# Mutations in a minibinder against ferrous iron transport protein A

A proline in a glycine-rich loop marks the site studied here on ferrous iron transport protein A from Sphingosinicellaceae. All structures and binding effects described for its 90-residue minibinder came from computational prediction, and none from laboratory measurement.

Target sequence: MRTLNDLRRGERAVIARIAGVGGDEITVRRLHEMGFDDGVEVEMLHRGPVGGDPLALRVGSMVVGLRKALAGMIEIEAAAAFAEAAE

Starting binder: GFSKKELKRLAKLMVKALEKLDEDSKKALLIMIVAQLSPEQKKYYKSALKKEAKKKGVDTSDFEEIFNEEPRFEGEMNYEMIEKILAAAQ

Computed backbone of the complex, before any changes:
């Protein structure tokens, strides 16, 4: 299973789902409000110098900074697989 | 949020980190800070950052885009955490 934490710089992927943090629905809601919804394309832009934290991502048209722990809860699938399915 | 004193210190630490970090790390850290700030705090922080950069002869032209993009941030992040990350980047 891949998450946003597994993305390499410049890699694109599609959000598959968000796994809650022990039932933390507030955090899940905030992530959805920022655009992390099923089927949304994301791109890895930058990583911080200490442990790759935080991440900077393009989500739709927006730049979003995200703590590494939260990125690990967001499951992804390959953008190429999504694009091929559209064919 | 952040006081003016804290924003001045973050600007100083950021400029010091800019001398040592690669472009990717610089942008990630700046996004982290800018996304935490209100519009008034962004204006103050941007001014403080430019002043500190001028003192050190550091070019900050690459950062205008980040302030203009109005990035957002999610996750626990307060002044002490940011200060520690910037200090560790030295």
């Amino acid at each position: 299973m891949r998450t946003l934490n597994d993305l390499r710089r410049g890699e694109r992927a599609v959000i598959a789902r968000i796994a809650g943090v022990g039932g933390d629905e507030i955090t899940v809601r905030r992530l959805h409000e920022m655009g992390f919804d099923d089927g949304v394309e994301v791109e890895m832009l930058h990583r911080g110098p200490v442990g790759g934290d935080p991440l900077a991502l393009r989500v739709g048209s927006m730049v979003v900074g995200l703590r590494k722990a939260l990125a690990g809860m967001i499951e992804i699938e390959a953008a190429a697989a999504f694009a091929e399915a559209a064919e | 949020g952040f006081s003016k004193k804290e924003l001045k210190r973050l600007a100083k630490l950021m400029v010091k980190a800019l001398e040592k970090l690669d472009e990717d790390s610089k942008k990630a850290l700046l996004i982290m800070i800018v996304a935490q700030l209100s519009p008034e705090q962004k204006k103050y922080y941007k001014s403080a950052l430019k002043k500190e950069a001028k003192k050190k002869g550091v070019d900050t032209s690459d950062f205008e885009e980040i302030f203009n993009e109005e990035p957002r941030f999610e996750g626990e992040m307060n002044y002490e955490m940011i200060e520690k990350i910037l200090a560790a980047a030295q």

At the outset, binder helix 2 lay against that proline, target Pro49, and nearby His46. A binder loop spanning residues 71–77 ran along the target strand from Met62 to Leu66. Each mutant was made from the best binder so far, called the working design, and compared with it.

## Glu74→Pro

Binder loop residue Glu74 formed a salt bridge with target Arg30, touched Met34 and Leu70, and made backbone hydrogen bonds with Gly65 and Arg67. The Glu74→Pro variant was predicted to bind better and became the working design. Proline gave up those polar bonds but nestled among target Leu31, Met34, Val64, Leu66 and Leu70. Filling this hydrophobic patch probably outweighed the loss.

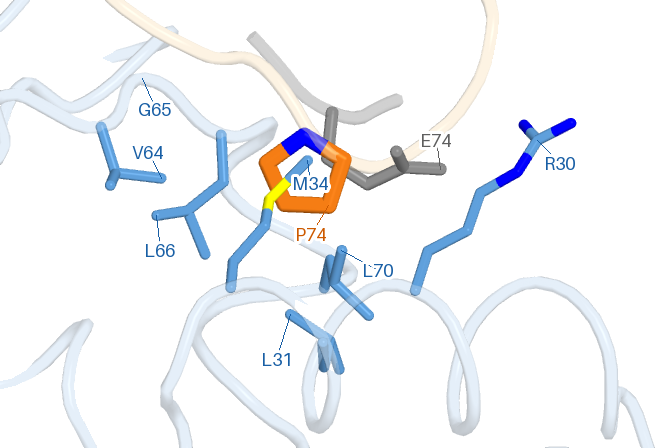
Glu74→Pro near target Arg30, Leu31, Met34 and Leu70, with the old side chain gray, the new one orange and target residues blue. Each close-up shows one of several predicted models, with close polar atoms joined by dashes; only those that persist from model to model count as bonds in the text.

## Ala28→Val + Arg72→Gln

Ala28 in binder helix 2 rested against target His46 and Arg47, while binder loop residue Arg72 touched target Met34 and Met62. This mutant was predicted to be looser than the working design and was dropped. Valine additionally reached target Gly48 and Pro54; glutamine kept the backbone pairing but lost Met62. Crowding under the helix or reduced loop packing could be responsible.

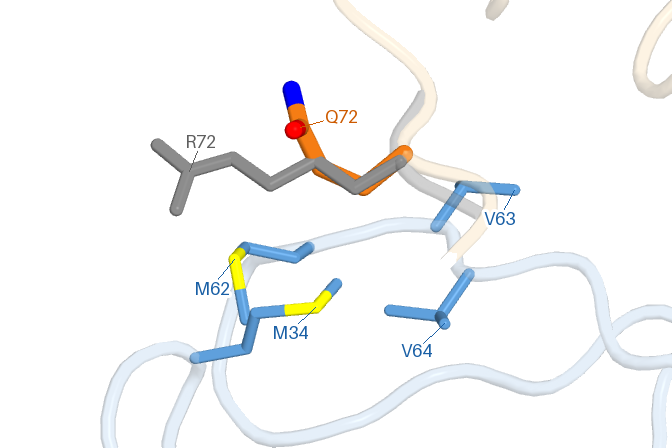
Arg72→Gln beside target Met34, Met62, Val63 and Val64.

## Glu69→Gln

Glu69 in binder helix 4 only grazed target Val63. With Glu69→Gln, the binder was expected to bind much as before, and the mutation was not kept. The neutral amide sat more closely against Val63, apparently to little benefit.

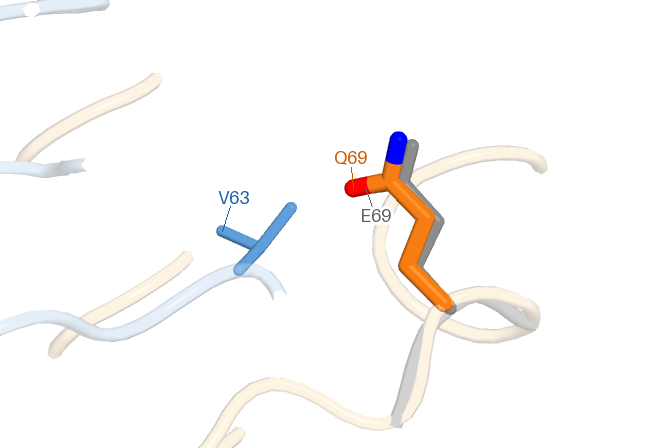
Glu69→Gln beside target Val63.

## Leu29→Tyr

Leu29 in binder helix 2 leaned on target Pro49. Predicted affinity after Leu29→Tyr was essentially unchanged, so leucine stayed. The ring also reached target Pro54, while binder Ala89 lost contact with target Pro49, changes that may have offset each other.

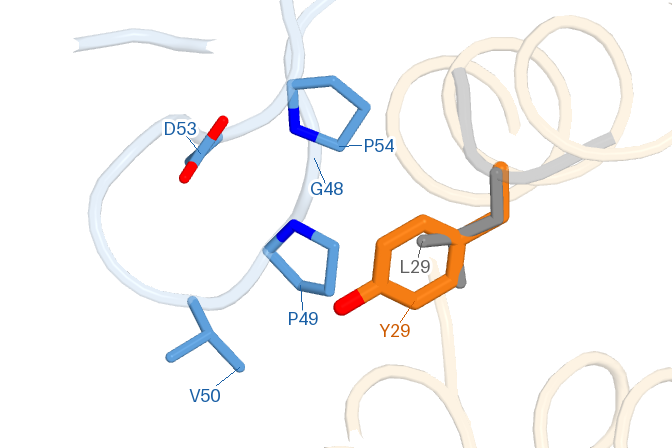
Leu29→Tyr near target Pro49 and Pro54.

## Ala89→His

Ala89 in binder helix 5 touched target Pro49. The modelled complex bearing Ala89→His was likely looser than that of the working design, which stood. Histidine still touched Pro49, and binder Glu69 settled against target Val63, so the contacts did not explain the decline.

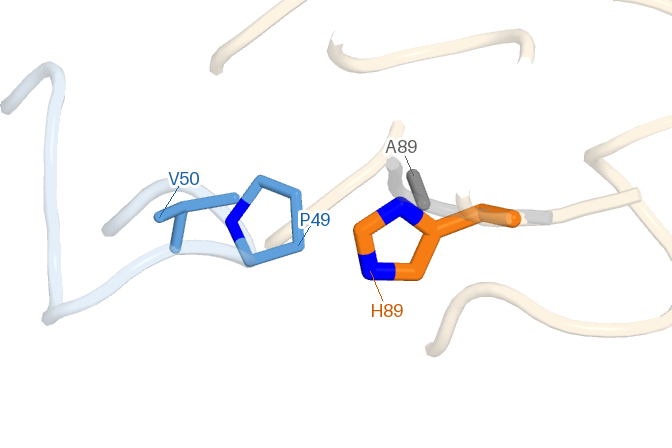
Ala89→His near target Pro49 and Val50, with the old binder laid onto the new pose.

## Leu29→Phe + Ile31→Trp

In binder helix 2, Leu29 met target Pro49 and Ile31 met target Val63. The double variant was predicted to bind far worse and was discarded. The pose shifted, with phenylalanine lying against target Gly48 and Pro54 and tryptophan scarcely reaching Val63. Binder Asp24 lost its bonds to target Arg9 and His46, although new salt bridges formed. The combined bulk probably displaced the helix.

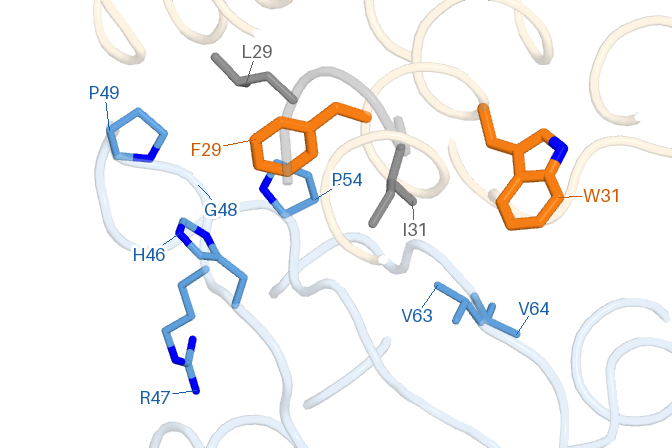
Leu29→Phe + Ile31→Trp near target Gly48, Pro49, Pro54 and Val63.

## Arg72→Trp

Binder Arg72 lay against target Met34 and Met62, its backbone paired with Val63 and Gly65. The prediction flagged Arg72→Trp as probably far looser than the working design, and arginine was retained. Tryptophan preserved the pairing and gained target Arg30, Leu31, Phe36 and Val64, but left Met62. Binder Pro74 meanwhile lost target Met34 and Val64, suggesting that the indole competed for a patch already occupied.

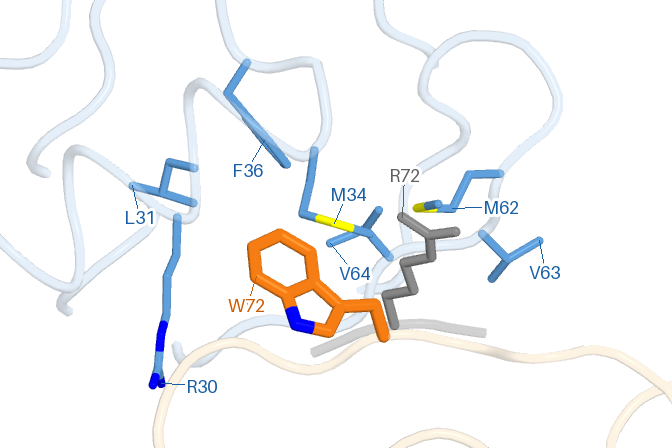
Arg72→Trp among target Leu31, Met34, Phe36 and Met62.

## Lys27→Ala + Leu29→Met

On binder helix 2, Lys27 contacted target His46 and Leu29 contacted target Pro49. With both mutations, the binder was predicted to bind far less avidly, and neither was kept. Each new residue retained the old partner, leaving the drop unexplained by contacts. Losing lysine's length or charge, or adding methionine's flexibility, may have mattered.

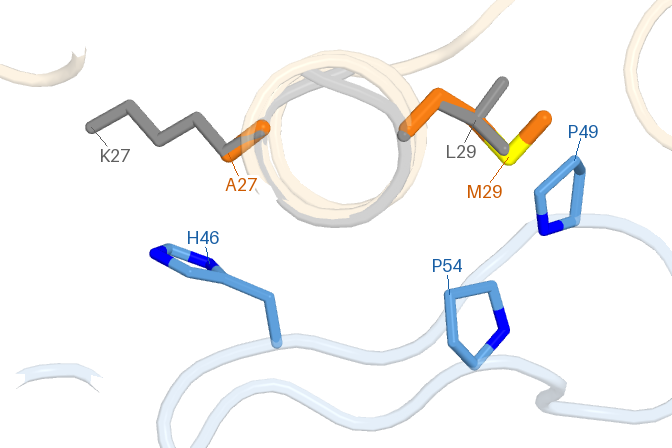
Lys27→Ala + Leu29→Met near target His46, Pro49 and Pro54.

## Leu21→His + Asp24→Ser

Binder loop residue Leu21 touched target Pro49, while Asp24 of binder helix 2 formed a salt bridge with target Arg9 and a hydrogen bond with His46. Predicted affinity after these mutations improved, and both entered the working design. Histidine stayed on Pro49. Serine hydrogen-bonded to target Arg9, His46 and the Leu45 backbone, and binder Ile85 gained contact with target Arg67. A compact hydroxyl may suit this polar spot better than a carboxylate, though neither mutation was tested alone.

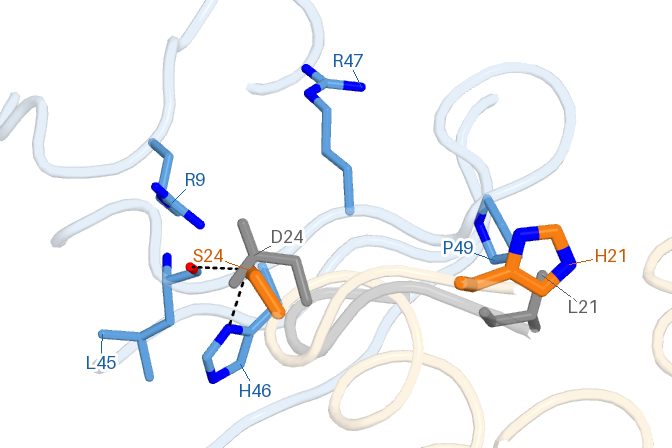
Leu21→His + Asp24→Ser near target Arg9, Leu45, His46 and Pro49.

## Leu29→Phe + Ile31→Met

Binder Leu29 rested on target Pro49, and binder Ile31 on target Ala56 and Val63. The complex bearing this pair was computed to be far looser, so the working design stood. The old contacts persisted and phenylalanine added target Pro54, offering no clear explanation. Because tyrosine had been tolerated at position 29, suspicion fell tentatively on the loss of the branched isoleucine.

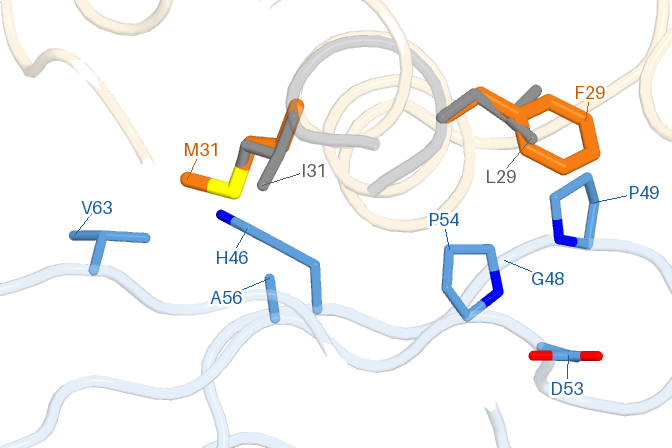
Leu29→Phe + Ile31→Met near target Pro49, Pro54, Ala56 and Val63.

## Ser25→Asn + Ala28→Gly

In binder helix 2, Ser25 sat against target Gly48 and Pro49, and Ala28 against target His46 and Arg47. This variant was predicted to bind far worse and was set aside. It could not be placed reliably on the target, so its contacts were unknown. Asparagine might crowd the target loop, and glycine might destabilize the helix.

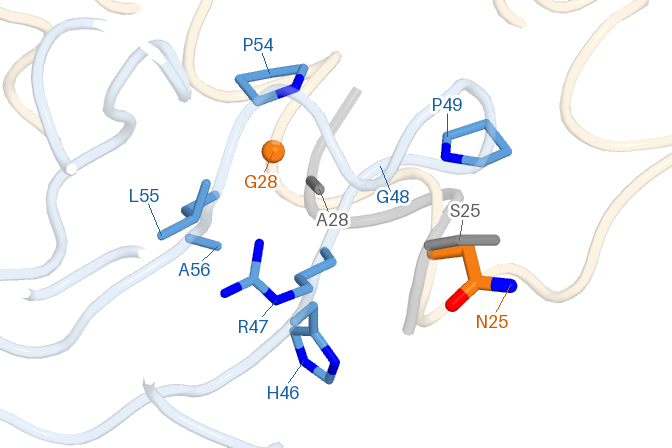
Ser25→Asn + Ala28→Gly with target His46, Arg47, Gly48 and Pro49.

## Ala87→Leu

Ala87 in binder helix 5 had no consistent contact with the target. Ala87→Leu was predicted to be practically indistinguishable from the working design and was not adopted. Leucine found no lasting partner either, presumably lying outside the interface.

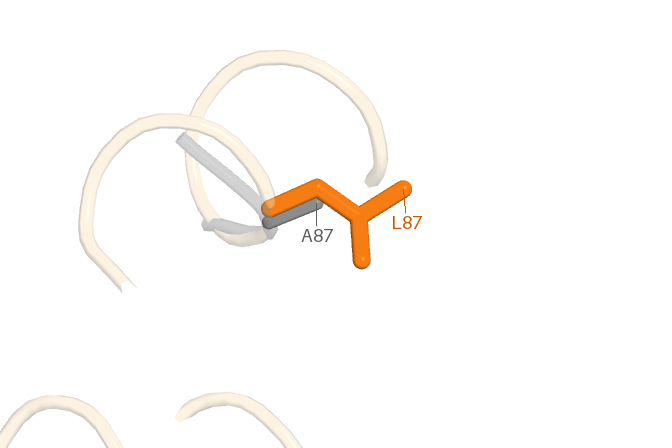
Ala87→Leu, with no target residue close enough to be drawn.

## Ser25→Trp + Arg72→Tyr

Binder Ser25 adjoined target Gly48 and Pro49, and binder Arg72 spanned target Met34 and Met62. With these mutations, the binder was expected to bind far less avidly, and both were rejected. Tryptophan kept serine's partners, tyrosine lost target Met62, and binder Ile85 left target Arg67. The Met62 loss echoed the other replacements of Arg72, although bulk at position 25 may also have hurt.

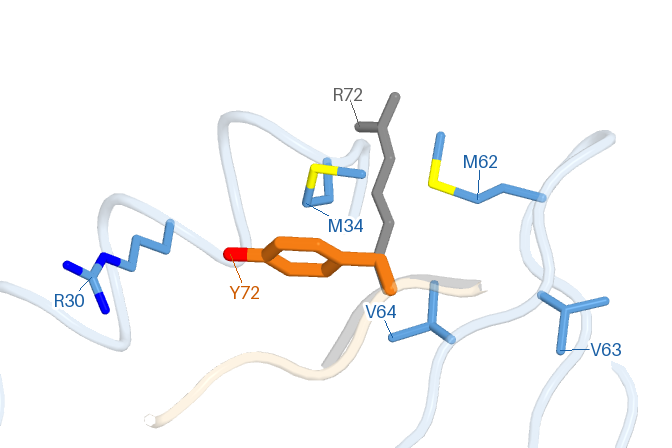
Arg72→Tyr near target Met34, Met62 and Val63.

## Glu69→Gln

Binder Glu69 now lay at the fringe of target Arg58 and Val63. Computed affinity after Glu69→Gln was about the same, and glutamate remained. Glutamine merely brushed Val63, suggesting that the negative charge near Arg58 had contributed little.

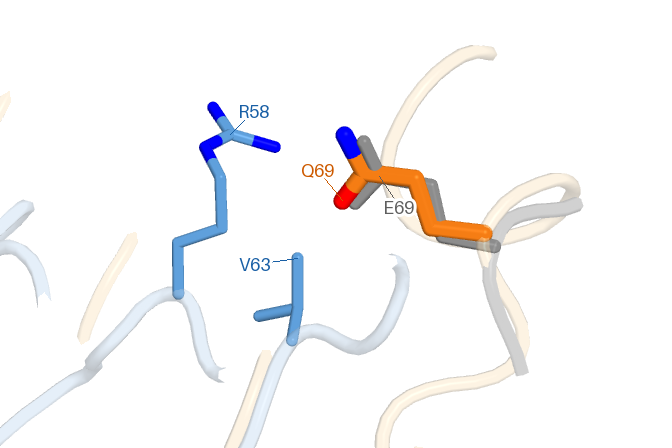
Glu69→Gln near target Arg58 and Val63.

## Pro74→Val

Binder Pro74 sat among target Leu31, Met34 and Val64. The modelled complex bearing Pro74→Val was likely tighter, and this mutant became the working design. Valine touched target Leu31, Met34 and Leu70 and restored the backbone hydrogen bond with Gly65, though binder Ile85 parted from target Arg67. Unlike proline, valine has a backbone NH, so it probably gained by combining hydrophobic packing with strand pairing.

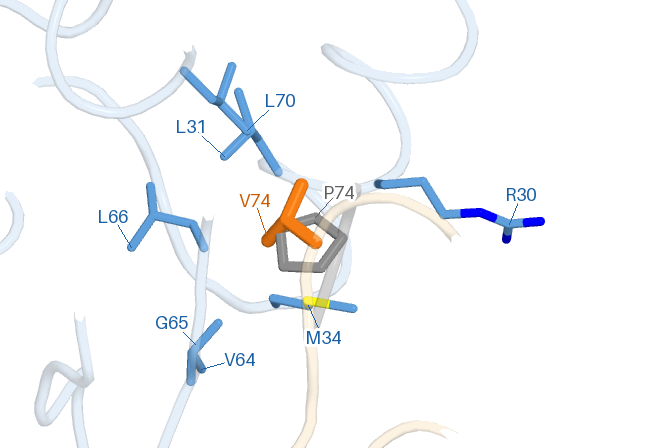
Pro74→Val near target Leu31, Met34, Gly65 and Leu70.

## Ser25→Gly + Val74→Pro

Binder Ser25 now hydrogen-bonded to the backbone of target Arg47 and touched Pro49, while binder Val74 occupied the hydrophobic patch and paired with target Gly65. The variant was predicted to bind worse and was not carried forward. Both hydrogen bonds vanished, glycine only skimmed the target loop, and binder Ile31 lost target Ala56. The return to proline plausibly explained at least part of the decline.

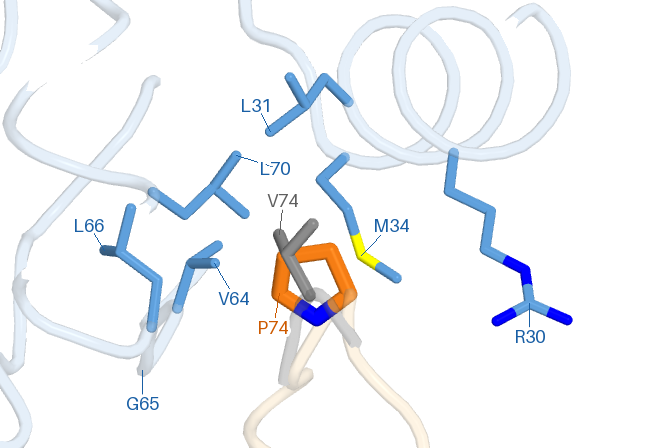
Val74→Pro near target Leu31, Met34, Val64 and Gly65.

## Glu69→Gln

Binder Glu69 made only glancing contact with target Val63. The prediction marked Glu69→Gln as probably indistinguishable from the working design, which was kept. Glutamine's contact was equally faint, consistent with a peripheral position.

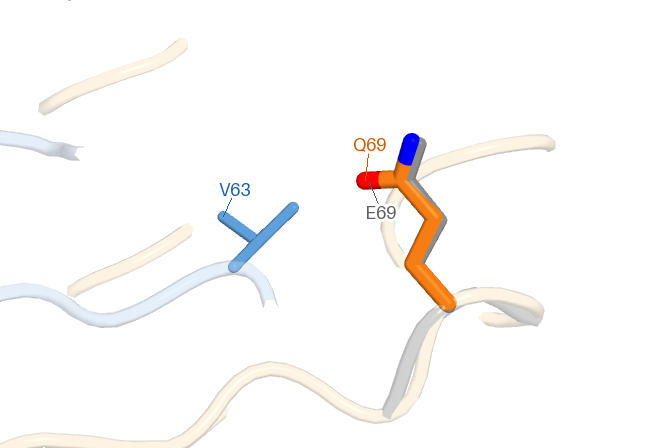
Glu69→Gln next to target Val63.

## The resulting design and what the predictions favored

The best design carried Leu21→His + Asp24→Ser + Glu74→Val. It was predicted to bind far better than the starting binder, with a confidently modelled interface.

Final binder: GFSKKELKRLAKLMVKALEKHDESSKKALLIMIVAQLSPEQKKYYKSALKKEAKKKGVDTSDFEEIFNEEPRFVGEMNYEMIEKILAAAQ

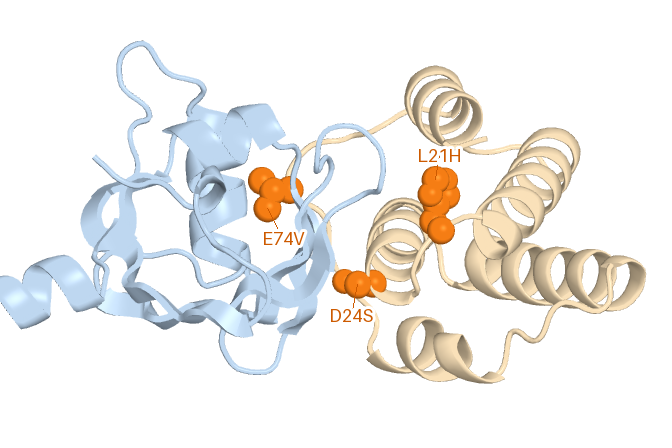
The whole final complex, with the target pale blue, the binder pale orange and side chains that differ from the start as orange spheres.

The predictions favored a binder loop whose backbone paired with target Val63 and Gly65. Binder position 74 did best with valine, a compact hydrophobic residue that met target Leu31, Met34 and Leu70 while preserving that pairing. Position 72 favored arginine, the only residue tried there that reached target Met62. Binder Pro71, Phe73 and Met77 supplied further packing but were never varied.

Along binder helix 2, the predictions favored small residues facing target residues 45–49: hydrogen-bonding serines at 24 (introduced together with His21) and 25, and alanine at 28. Branched aliphatic side chains suited binder positions 29 and 31, against target Pro49 and Val63 respectively, although tyrosine was tolerated at 29. Binder Lys27 remained against target His46. Most of these helix preferences rested on paired mutations and were correspondingly less certain.

The predictions argued against aromatic residues or glutamine at binder position 72, histidine at 89, and paired mutations that enlarged or pared down the helix face between positions 25 and 31. The mutations at 69 and 87 offered nothing, and touching more target residues did not by itself improve predicted binding.